Student: The surface I want to understand is the helical face that a nanobody covers on the target, the B5 domain of the phenylalanine-tRNA ligase beta subunit from *Thermobifida fusca*. Here are the two chains, each numbered straight through from its first residue.
Target: VPREPIVVRAGHAGRVAGVDYPVETEIARLRQVGCEVVQEGDTLKVTPPSWRPDLTDPNDLAEEVIRNEGYENIPA
Starting binder: QVQLQESGGGLVQPGGSLRLSCAASGFSISTYFLRWYRQAPGEEREFVAFIGLSGSLTNYADSVKGRFTISRDNGKNTLYLQMNSLKPEDTAVYFCVAVDSYSNESWGQGTQVTVSS

The two are predicted to dock like this:
Amino acid sequence: VPREPIVVRAGHAGRVAGVDYPVETEIARLRQVGCEVVQEGDTLKVTPPSWRPDLTDPNDLAEEVIRNEGYENIPA
Amino acid sequence: QVQLQESGGGLVQPGGSLRLSCAASGFSISTYFLRWYRQAPGEEREFVAFIGLSGSLTNYADSVKGRFTISRDNGKNTLYLQMNSLKPEDTAVYFCVAVDSYSNESWGQGTQVTVSS
């Protein structure tokens, strides 16, 4: 059974981290962890893989992006 | 309503330690990113520390690395900042900040830390 998509504002991970992540980077990192990602305007519809039931909230997704892209450049 | 209240500030000698707490009410911090910021008189707000949802993802301003430790206790709904080896330049009002799933920030009222001999 397919999982319901999580609806996220495009760029949410960057805003949370305080770092200018391009949206295409956000998408690439989510796809790397196994998510399907469809961009619809200013939103991303993200379907996590079946082996990641822990990814249920936009902030779960943001944490994955930050973890995989890095946080050493978070503004002071 | 999201409410944050800092505590634990005070006057301390250089080289001393303080532990700040940020108690959250009206929401659970478990799905929030949390930060500490500080603001000295006449200065802009300065990032201090960031902690992810589980506590394993952390980052610090260069000026506090190795001296400050951010932590969270989701069961107590509280964010902490352990400040060691305090210096006069750490004197500021310290704010906790919670960031929700929609990028909205909620700020506490702040707690004063003064480092002076």
What does the binder meet there?

Tutor: Two helical stretches and their edges. The target's V16, A62 and I66 form a greasy centre. Around it lie charged residues: R15 and R67 are positive, while D57, D60 and E63 are negative. Y71 sits at one side, H12 and P58 at another. In the starting model, the binder's F33 and F50 press into the greasy centre, L53 and L57 lie along the helix carrying E63, and S101 and S103 reach toward D57, H12 and R15. Keep in mind that the structures and the changes in binding are all computed; none has been measured.

Student: The first step joins three edits: R35K, T58P and S101R. R35 in CDR1 hydrogen-bonds through its side chain to the backbone of the target's R15 and V16. T58 in CDR2 makes a backbone hydrogen bond to Y71. S101 in CDR3 hydrogen-bonds to D57 and H12 and rests on the target's P58. Up, down, or flat: how does this affect binding?

Tutor: Up, by prediction, and all three edits enter the template. K35 keeps only the V16 bond, and P58 merely grazes Y71. R101 holds on to H12 and the target's P58, and now forms a salt bridge with D57. That pairing of opposite charges may help, but the edits arrive together, so none can claim the gain. Nearby, the binder's S56 switches its hydrogen bond from R67 to E63.

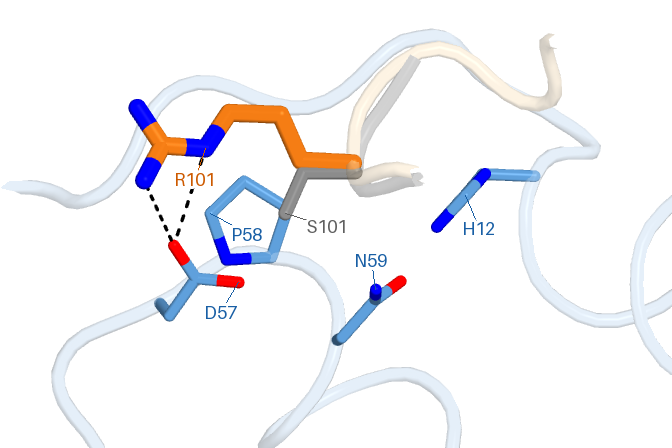
S101R in close-up, with the old side chain gray, the new one orange, and the target's H12, D57, P58 and N59 blue. Each close-up shows one of several predicted models, with close polar atoms joined by dashes; the description keeps to bonds found in a majority of the models.

Student: Next come T31N and L57I. T31 in CDR1 makes a backbone hydrogen bond to the target's N59. L57 in CDR2 packs against E63, I66 and R67, with a backbone hydrogen bond to Y71. Is binding to the target preserved?

Tutor: Preserved and improved, according to the prediction, so the template takes both edits. Yet N31 and I57 show the same contacts as the residues they replace. The contacts don't explain the gain, and nothing here separates one edit from the other.

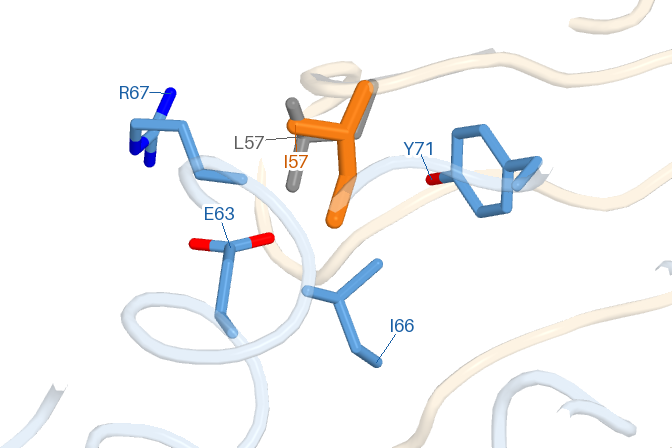
L57I in close-up, beside the target's E63, I66, R67 and Y71.

Student: Now F33L, P58N and N59F. F33 in CDR1 packs on the target's V16, N59, A62 and E63. The binder's P58 grazes Y71, and its N59 packs on Y71. Is this likely to make the binder stickier toward the target?

Tutor: No, likely far less sticky, so the template stays put. L33 still touches V16 and the target's N59 but loses A62 and E63. N58 has no steady contact, while F59 packs on I66 and Y71. The binder's S56 and I57 also lose their hydrogen bonds to E63 and Y71. One inference is that leucine, smaller and without an aromatic ring, covers the greasy centre less well, though the other two edits may share the blame.

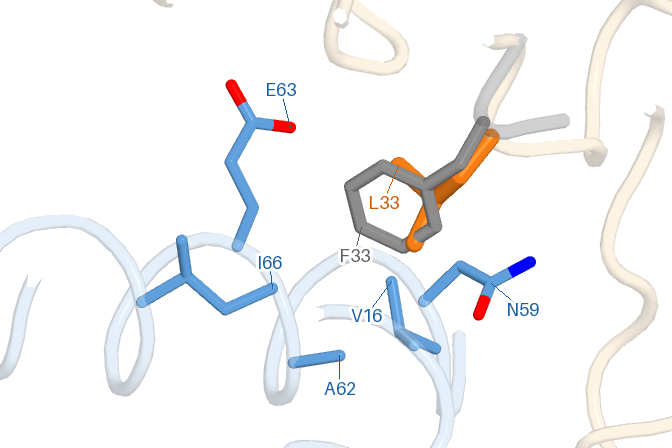
F33L in close-up, beside the target's V16, N59, A62, E63 and I66.

Student: What about K35R with I57L? K35's side chain hydrogen-bonds to the backbone of V16. I57 packs on E63, I66 and R67 and has its backbone bond to Y71. Say what the pair does to the interaction.

Tutor: It loosens the interaction markedly, the model predicts, and neither edit is kept. R35 actually reaches the backbone of both R15 and V16. L57 keeps its packing but loses the backbone bond to Y71. That loss may contribute, but it seems too small to explain so large a drop.

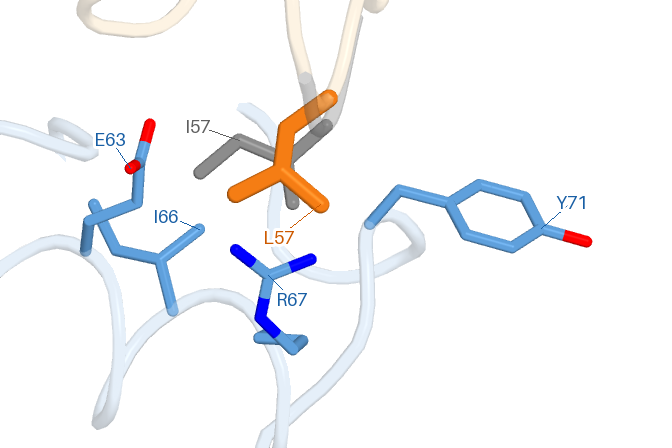
I57L in close-up, beside the target's E63, I66, R67 and Y71.

Student: Thinking about K35R, F50Y and S103G together. K35 bonds to the backbone of V16, F50 in CDR2 packs on V16 and Y71, and S103 in CDR3 packs on R15 and hydrogen-bonds to it and H12. Worth it?

Tutor: Probably not; binding is predicted to fall sharply, and the template is unchanged. The model can't settle on how this variant sits, so there are no new contacts to trust. Tyrosine does put a polar hydroxyl where a purely greasy ring was, which is a possible cause, but the three edits can't be told apart.

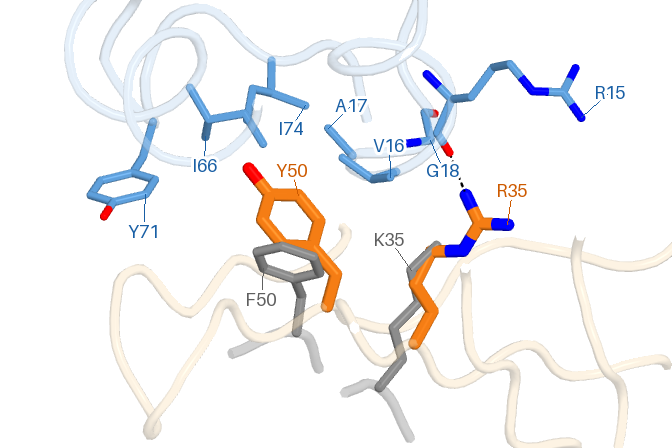
F50Y and K35R in close-up, with the target's R15, V16, A17, G18, I66, Y71 and I74.

Student: The next step has L53T, Y102L and S103E. L53 in CDR2 packs on the target's N59 and E63 and makes a backbone bond to E63. Y102 in CDR3 only brushes R9 and H12. S103 has the contacts with H12 and R15 I just described. Up, down, or flat?

Tutor: Down, in the prediction, though not drastically; the template stands. E103 gains salt bridges with R9 and R15 and still bonds to H12. T53 keeps the backbone bond and adds a side-chain one to E63, but its packing is gone, and L102 touches nothing steadily. Perhaps the smaller, more polar threonine gives up greasy cover that the added charge pairs don't repay.

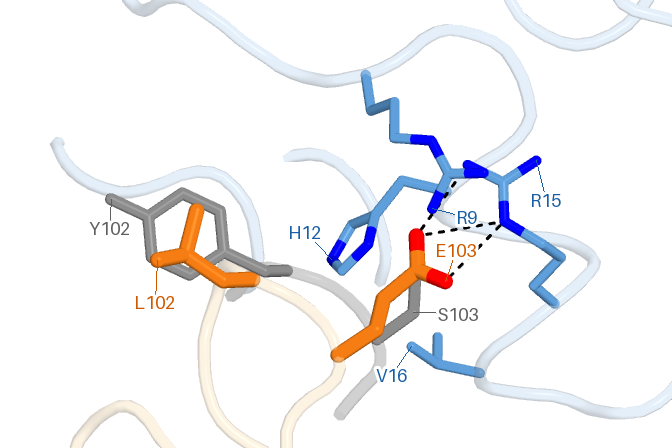
S103E and Y102L in close-up, beside the target's R9, H12, R15 and V16.

Student: Then K35N, L53Y and S103D. K35 holds the backbone of V16, L53 packs on the target's N59 and E63, and S103 bonds to H12 and R15. Is binding preserved?

Tutor: No, it's predicted to be greatly reduced, and the edits are dropped. The binder docks differently here. Y53 lands on R15, G18, V19 and D20, and N35 just skims R9. D103 forms a salt bridge with R15 and still bonds to H12. Tyrosine's extra bulk may not suit leucine's old place, but with the whole pose changed, that is tentative.

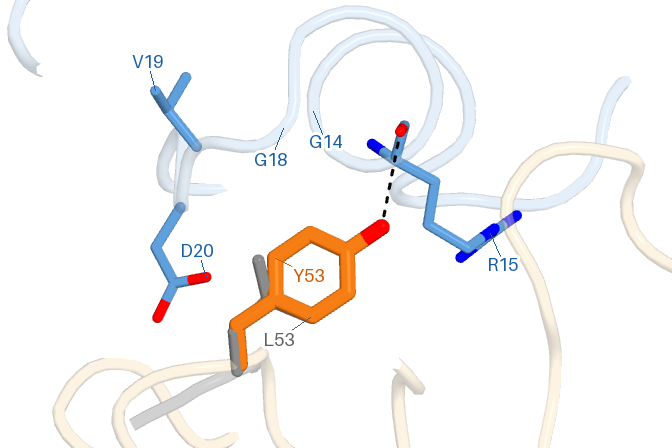
L53Y in close-up, with the old binder laid onto the new pose and the target's G14, R15, G18, V19 and D20 shown.

Student: Here are I57L, V99L and R101T. I57 packs on E63, I66 and R67 and bonds to Y71. V99 in CDR3 makes a backbone bond to the target's N59. R101 pairs with D57, bonds to H12 through its backbone and packs on the target's P58. Is the result likely stickier?

Tutor: No, likely less sticky, by a plain margin, so the template carries on without them. L57 keeps every contact. L99 swaps its backbone bond for packing on V16. T101 touches the target's P58 and N59 but loses D57 and H12. Uncharged threonine can't form a salt bridge with D57, a likely part of the loss, although V99L changes too.

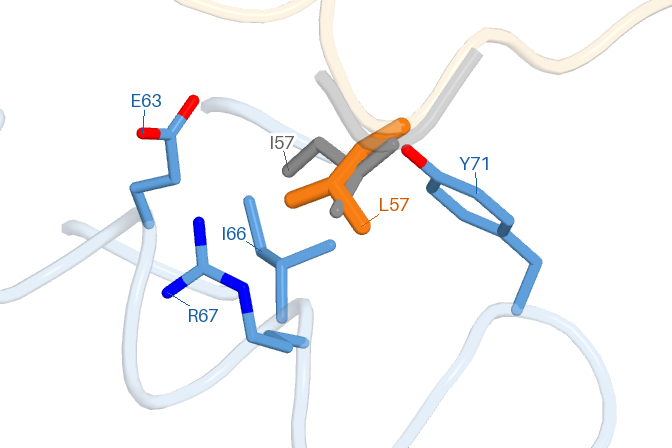
I57L in close-up, beside the target's E63, I66, R67 and Y71.

Student: Next, I57E, N59V and R101T. I57 and R101 have the contacts just listed, and the binder's N59 packs on Y71. Say what this does to the interaction.

Tutor: It loosens it severely, as modelled, and the template keeps its residues. E57 touches only Y71. V59 packs on Y71 and I74, and T101 again loses D57 and H12. F47 and F50 pick up contacts with A76 and I74, without rescuing the design. A negative side chain next to the target's own E63 and greasy I66 is a plausible problem, but R101T could weigh in as well.

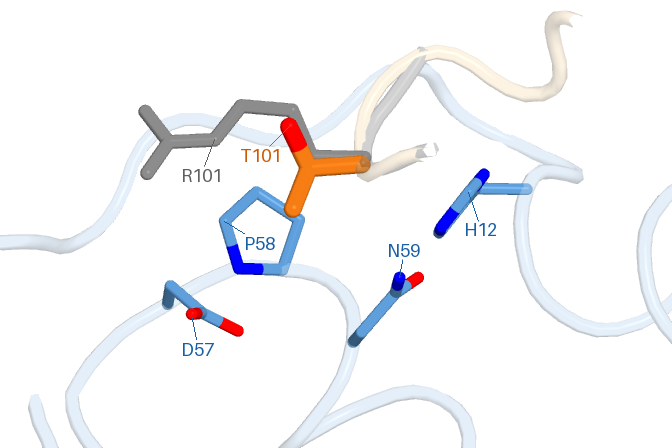
R101T in close-up, beside the target's H12, D57, P58 and N59.

Student: Thinking about F33M with I57M. F33 packs on V16, A62, E63 and the target's N59; I57 packs on E63, I66 and R67 and bonds to Y71. Worth it?

Tutor: Probably not; a large fall in binding is predicted, and the template remains. M33 touches all the same residues. M57 keeps its packing and adds Y71, but gives up the backbone bond there, and F50 loses Y71. The contacts account for little of the drop. Losing the aromatic ring at position 33 may matter, though the paired edit clouds that.

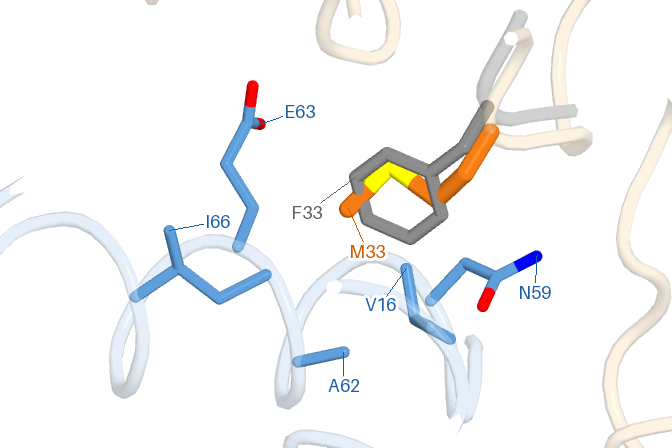
F33M in close-up, beside the target's V16, N59, A62, E63 and I66.

Student: Now L53I, S56G and N59T. L53 packs on E63 and the target's N59 and has a backbone bond to E63. S56 in CDR2 hydrogen-bonds to E63, and the binder's N59 packs on Y71. Up, down, or flat?

Tutor: Down, and steeply, by prediction; nothing is carried forward. I53 keeps its backbone bond but no longer packs on E63. T59 packs on Y71 and I74. I57 loses its packing on E63, I66 and R67, while S54 gains hydrogen bonds to E63. G56 barely meets E63: glycine has no side chain to offer a hydrogen bond, which may be one factor among the three edits.

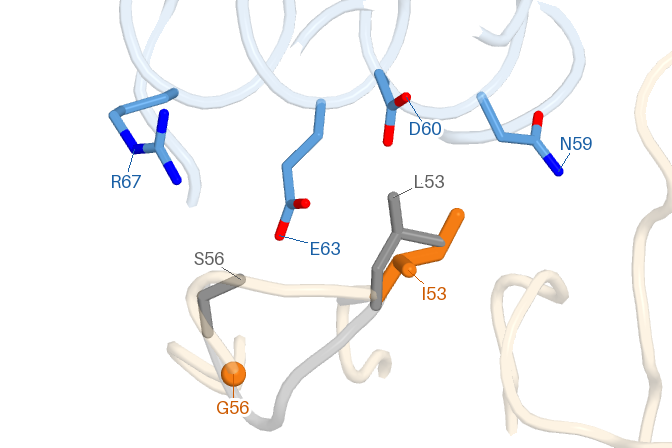
L53I and S56G in close-up, beside the target's N59, D60, E63 and R67.

Student: The next pair is S28T and S103A. S28 in CDR1 has no steady contact with the target. S103 hydrogen-bonds to H12 and R15 and packs on R15. Is binding preserved?

Tutor: Preserved and improved, the prediction says, and both edits join the template. T28 still touches nothing steadily, and A103 only skirts H12, R15 and V16. Meanwhile F33 gains I66 and V99 gains V16. Perhaps a small, nonpolar residue at 103 lets the greasy neighbours settle better, but S28T came along, so the credit is shared.

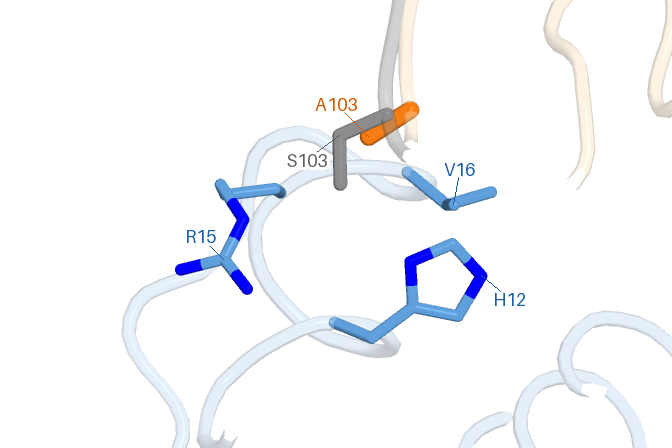
S103A in close-up, beside the target's H12, R15 and V16.

Student: What of G52R and P58Y? G52 in CDR2 sits lightly by E63, and the binder's P58 grazes Y71. Is the binder likely to be stickier?

Tutor: No, likely much less sticky, so the template holds. R52 forms a salt bridge with E63 and bonds to the backbone of I66, and Y58 packs on I66. But the pose shifts: S56 loses its bond to E63, I57 its packing there, and F50 its contact with Y71. R52 also brings positive charge close to R67, a possible cost, with the bulk of Y58 as another suspect.

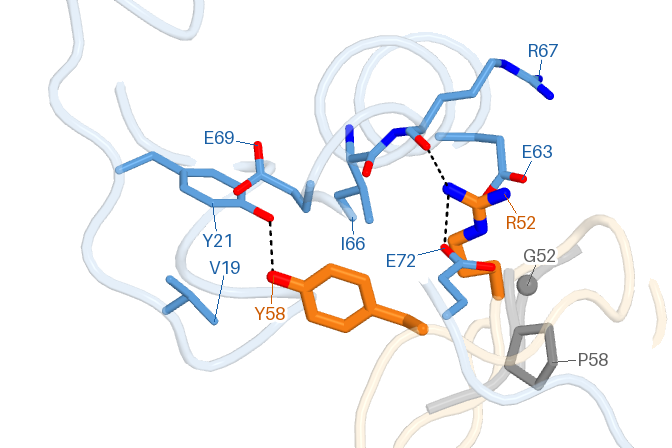
G52R and P58Y in close-up, with the target's V19, Y21, E63, I66, R67, E69 and E72.

Student: Then F33R and F50W. F33 packs on V16, A62, E63, I66 and the target's N59; F50 packs on V16 and Y71. Say what they do to the interaction.

Tutor: They loosen it heavily, in the model's estimate, and the template is untouched. No trustworthy placement emerges, so new contacts can't be read. Arginine puts a charge where the target is greasy, which probably hurts, but the larger tryptophan may hurt too.

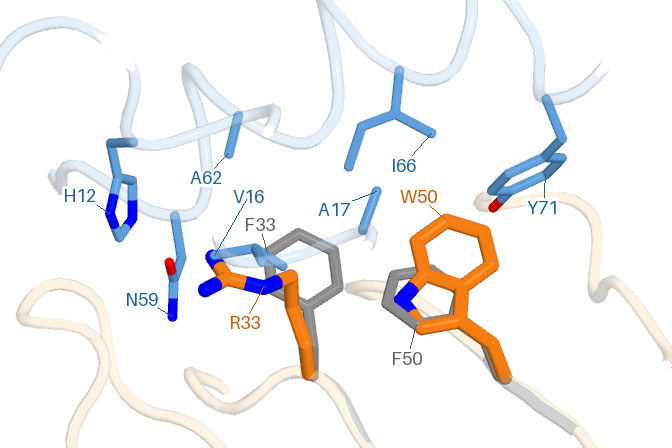
F33R and F50W in close-up, laid onto the earlier design's pose, with the target's H12, V16, A17, N59, A62, I66 and Y71.

Student: Thinking about N31R, I57F and R101A. N31 now hydrogen-bonds to D57 as well as making its backbone bond to the target's N59. I57 packs on E63, I66 and R67 and bonds to Y71. R101 pairs with D57 and packs on the target's P58. Worth it?

Tutor: Probably not; binding is predicted to drop a long way, and the template stays. R31 forms salt bridges with D57 and D60, while A101 keeps only the target's P58. F57 loses both I66 and the bond to Y71. The larger ring may fit that spot poorly, but the three edits can't be separated.

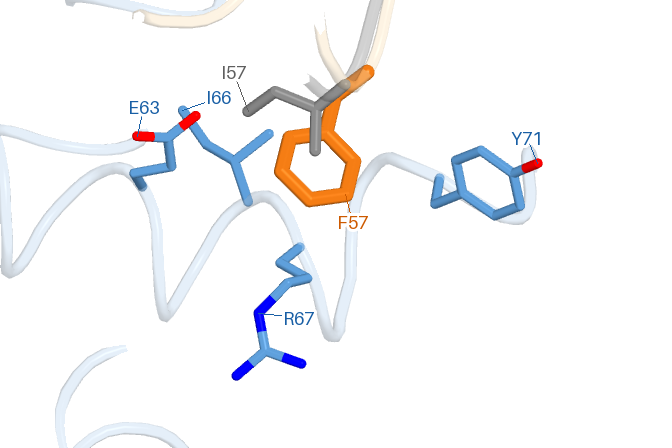
I57F in close-up, beside the target's E63, I66, R67 and Y71.

Student: And Y32V with L53I? Y32 in CDR1 brushes the target's N59, and L53 packs on that residue, D60 and E63. Up, down, or flat?

Tutor: Down, and by a lot, by prediction; neither edit is adopted. V32 and I53 keep the contacts of the residues they replace. F50 gains A17 and S54 gains E63, while N31 loses its hydrogen bond to D57. That loss is a clue at most; the contacts don't explain a fall this large.

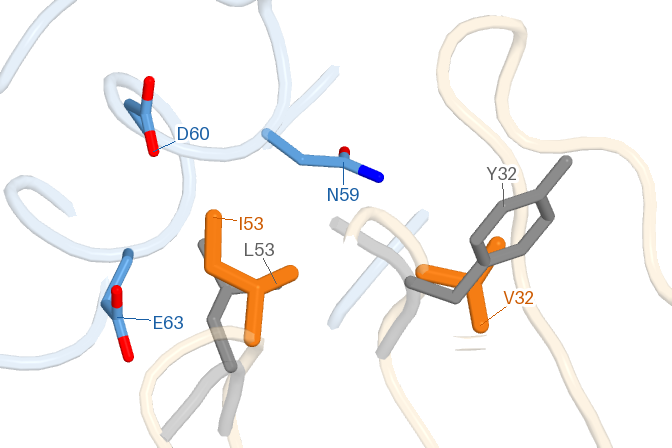
L53I and Y32V in close-up, beside the target's N59, D60 and E63.

Student: So which design comes out best overall?

Tutor: The template as it stood after S28T and S103A. It carries those two plus T31N, R35K, L57I, T58P and S101R, and is predicted to bind far better than the start.
Best design: QVQLQESGGGLVQPGGSLRLSCAASGFTISNYFLKWYRQAPGEEREFVAFIGLSGSIPNYADSVKGRFTISRDNGKNTLYLQMNSLKPEDTAVYFCVAVDRYANESWGQGTQVTVSS

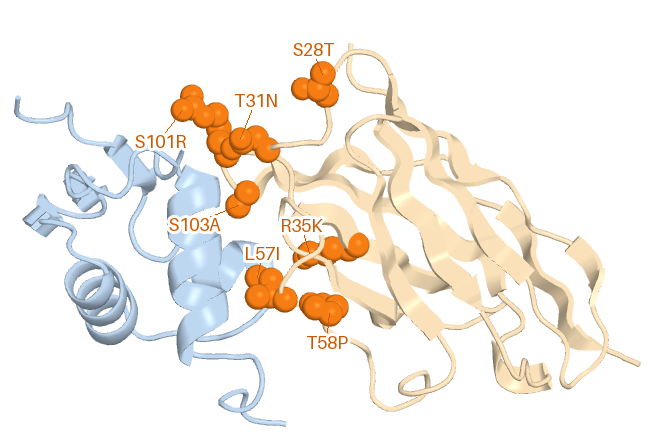
The whole final complex, target pale blue and binder pale orange, with side chains that differ from the start as orange spheres.

Student: What does this target want from a binder?

Tutor: The predictions favor aromatic, uncharged cover over the greasy centre. F33 has the strongest case: leucine, methionine and arginine there all came with large losses. F50 looks similar, since tyrosine and tryptophan each came with a lost pose. Beside E63, they favor L53 and a compact, greasy I57, with S56 hydrogen-bonding to E63. Near D57, they favor a positive R101, with N31 close by. At 35, lysine reaching V16's backbone did best, and at 103, small A103 beat serine even though it gave up hydrogen bonds.

What to avoid, on the same evidence, is charge or extra polarity over V16, A62 and I66, acid beside E63, and bulk or positive charge crowding R67. Adding salt bridges is no guarantee: E103, D103, R52 and R31 all formed them in variants that fell. Every step combined edits, so treat each position's lesson as a lead to test one change at a time.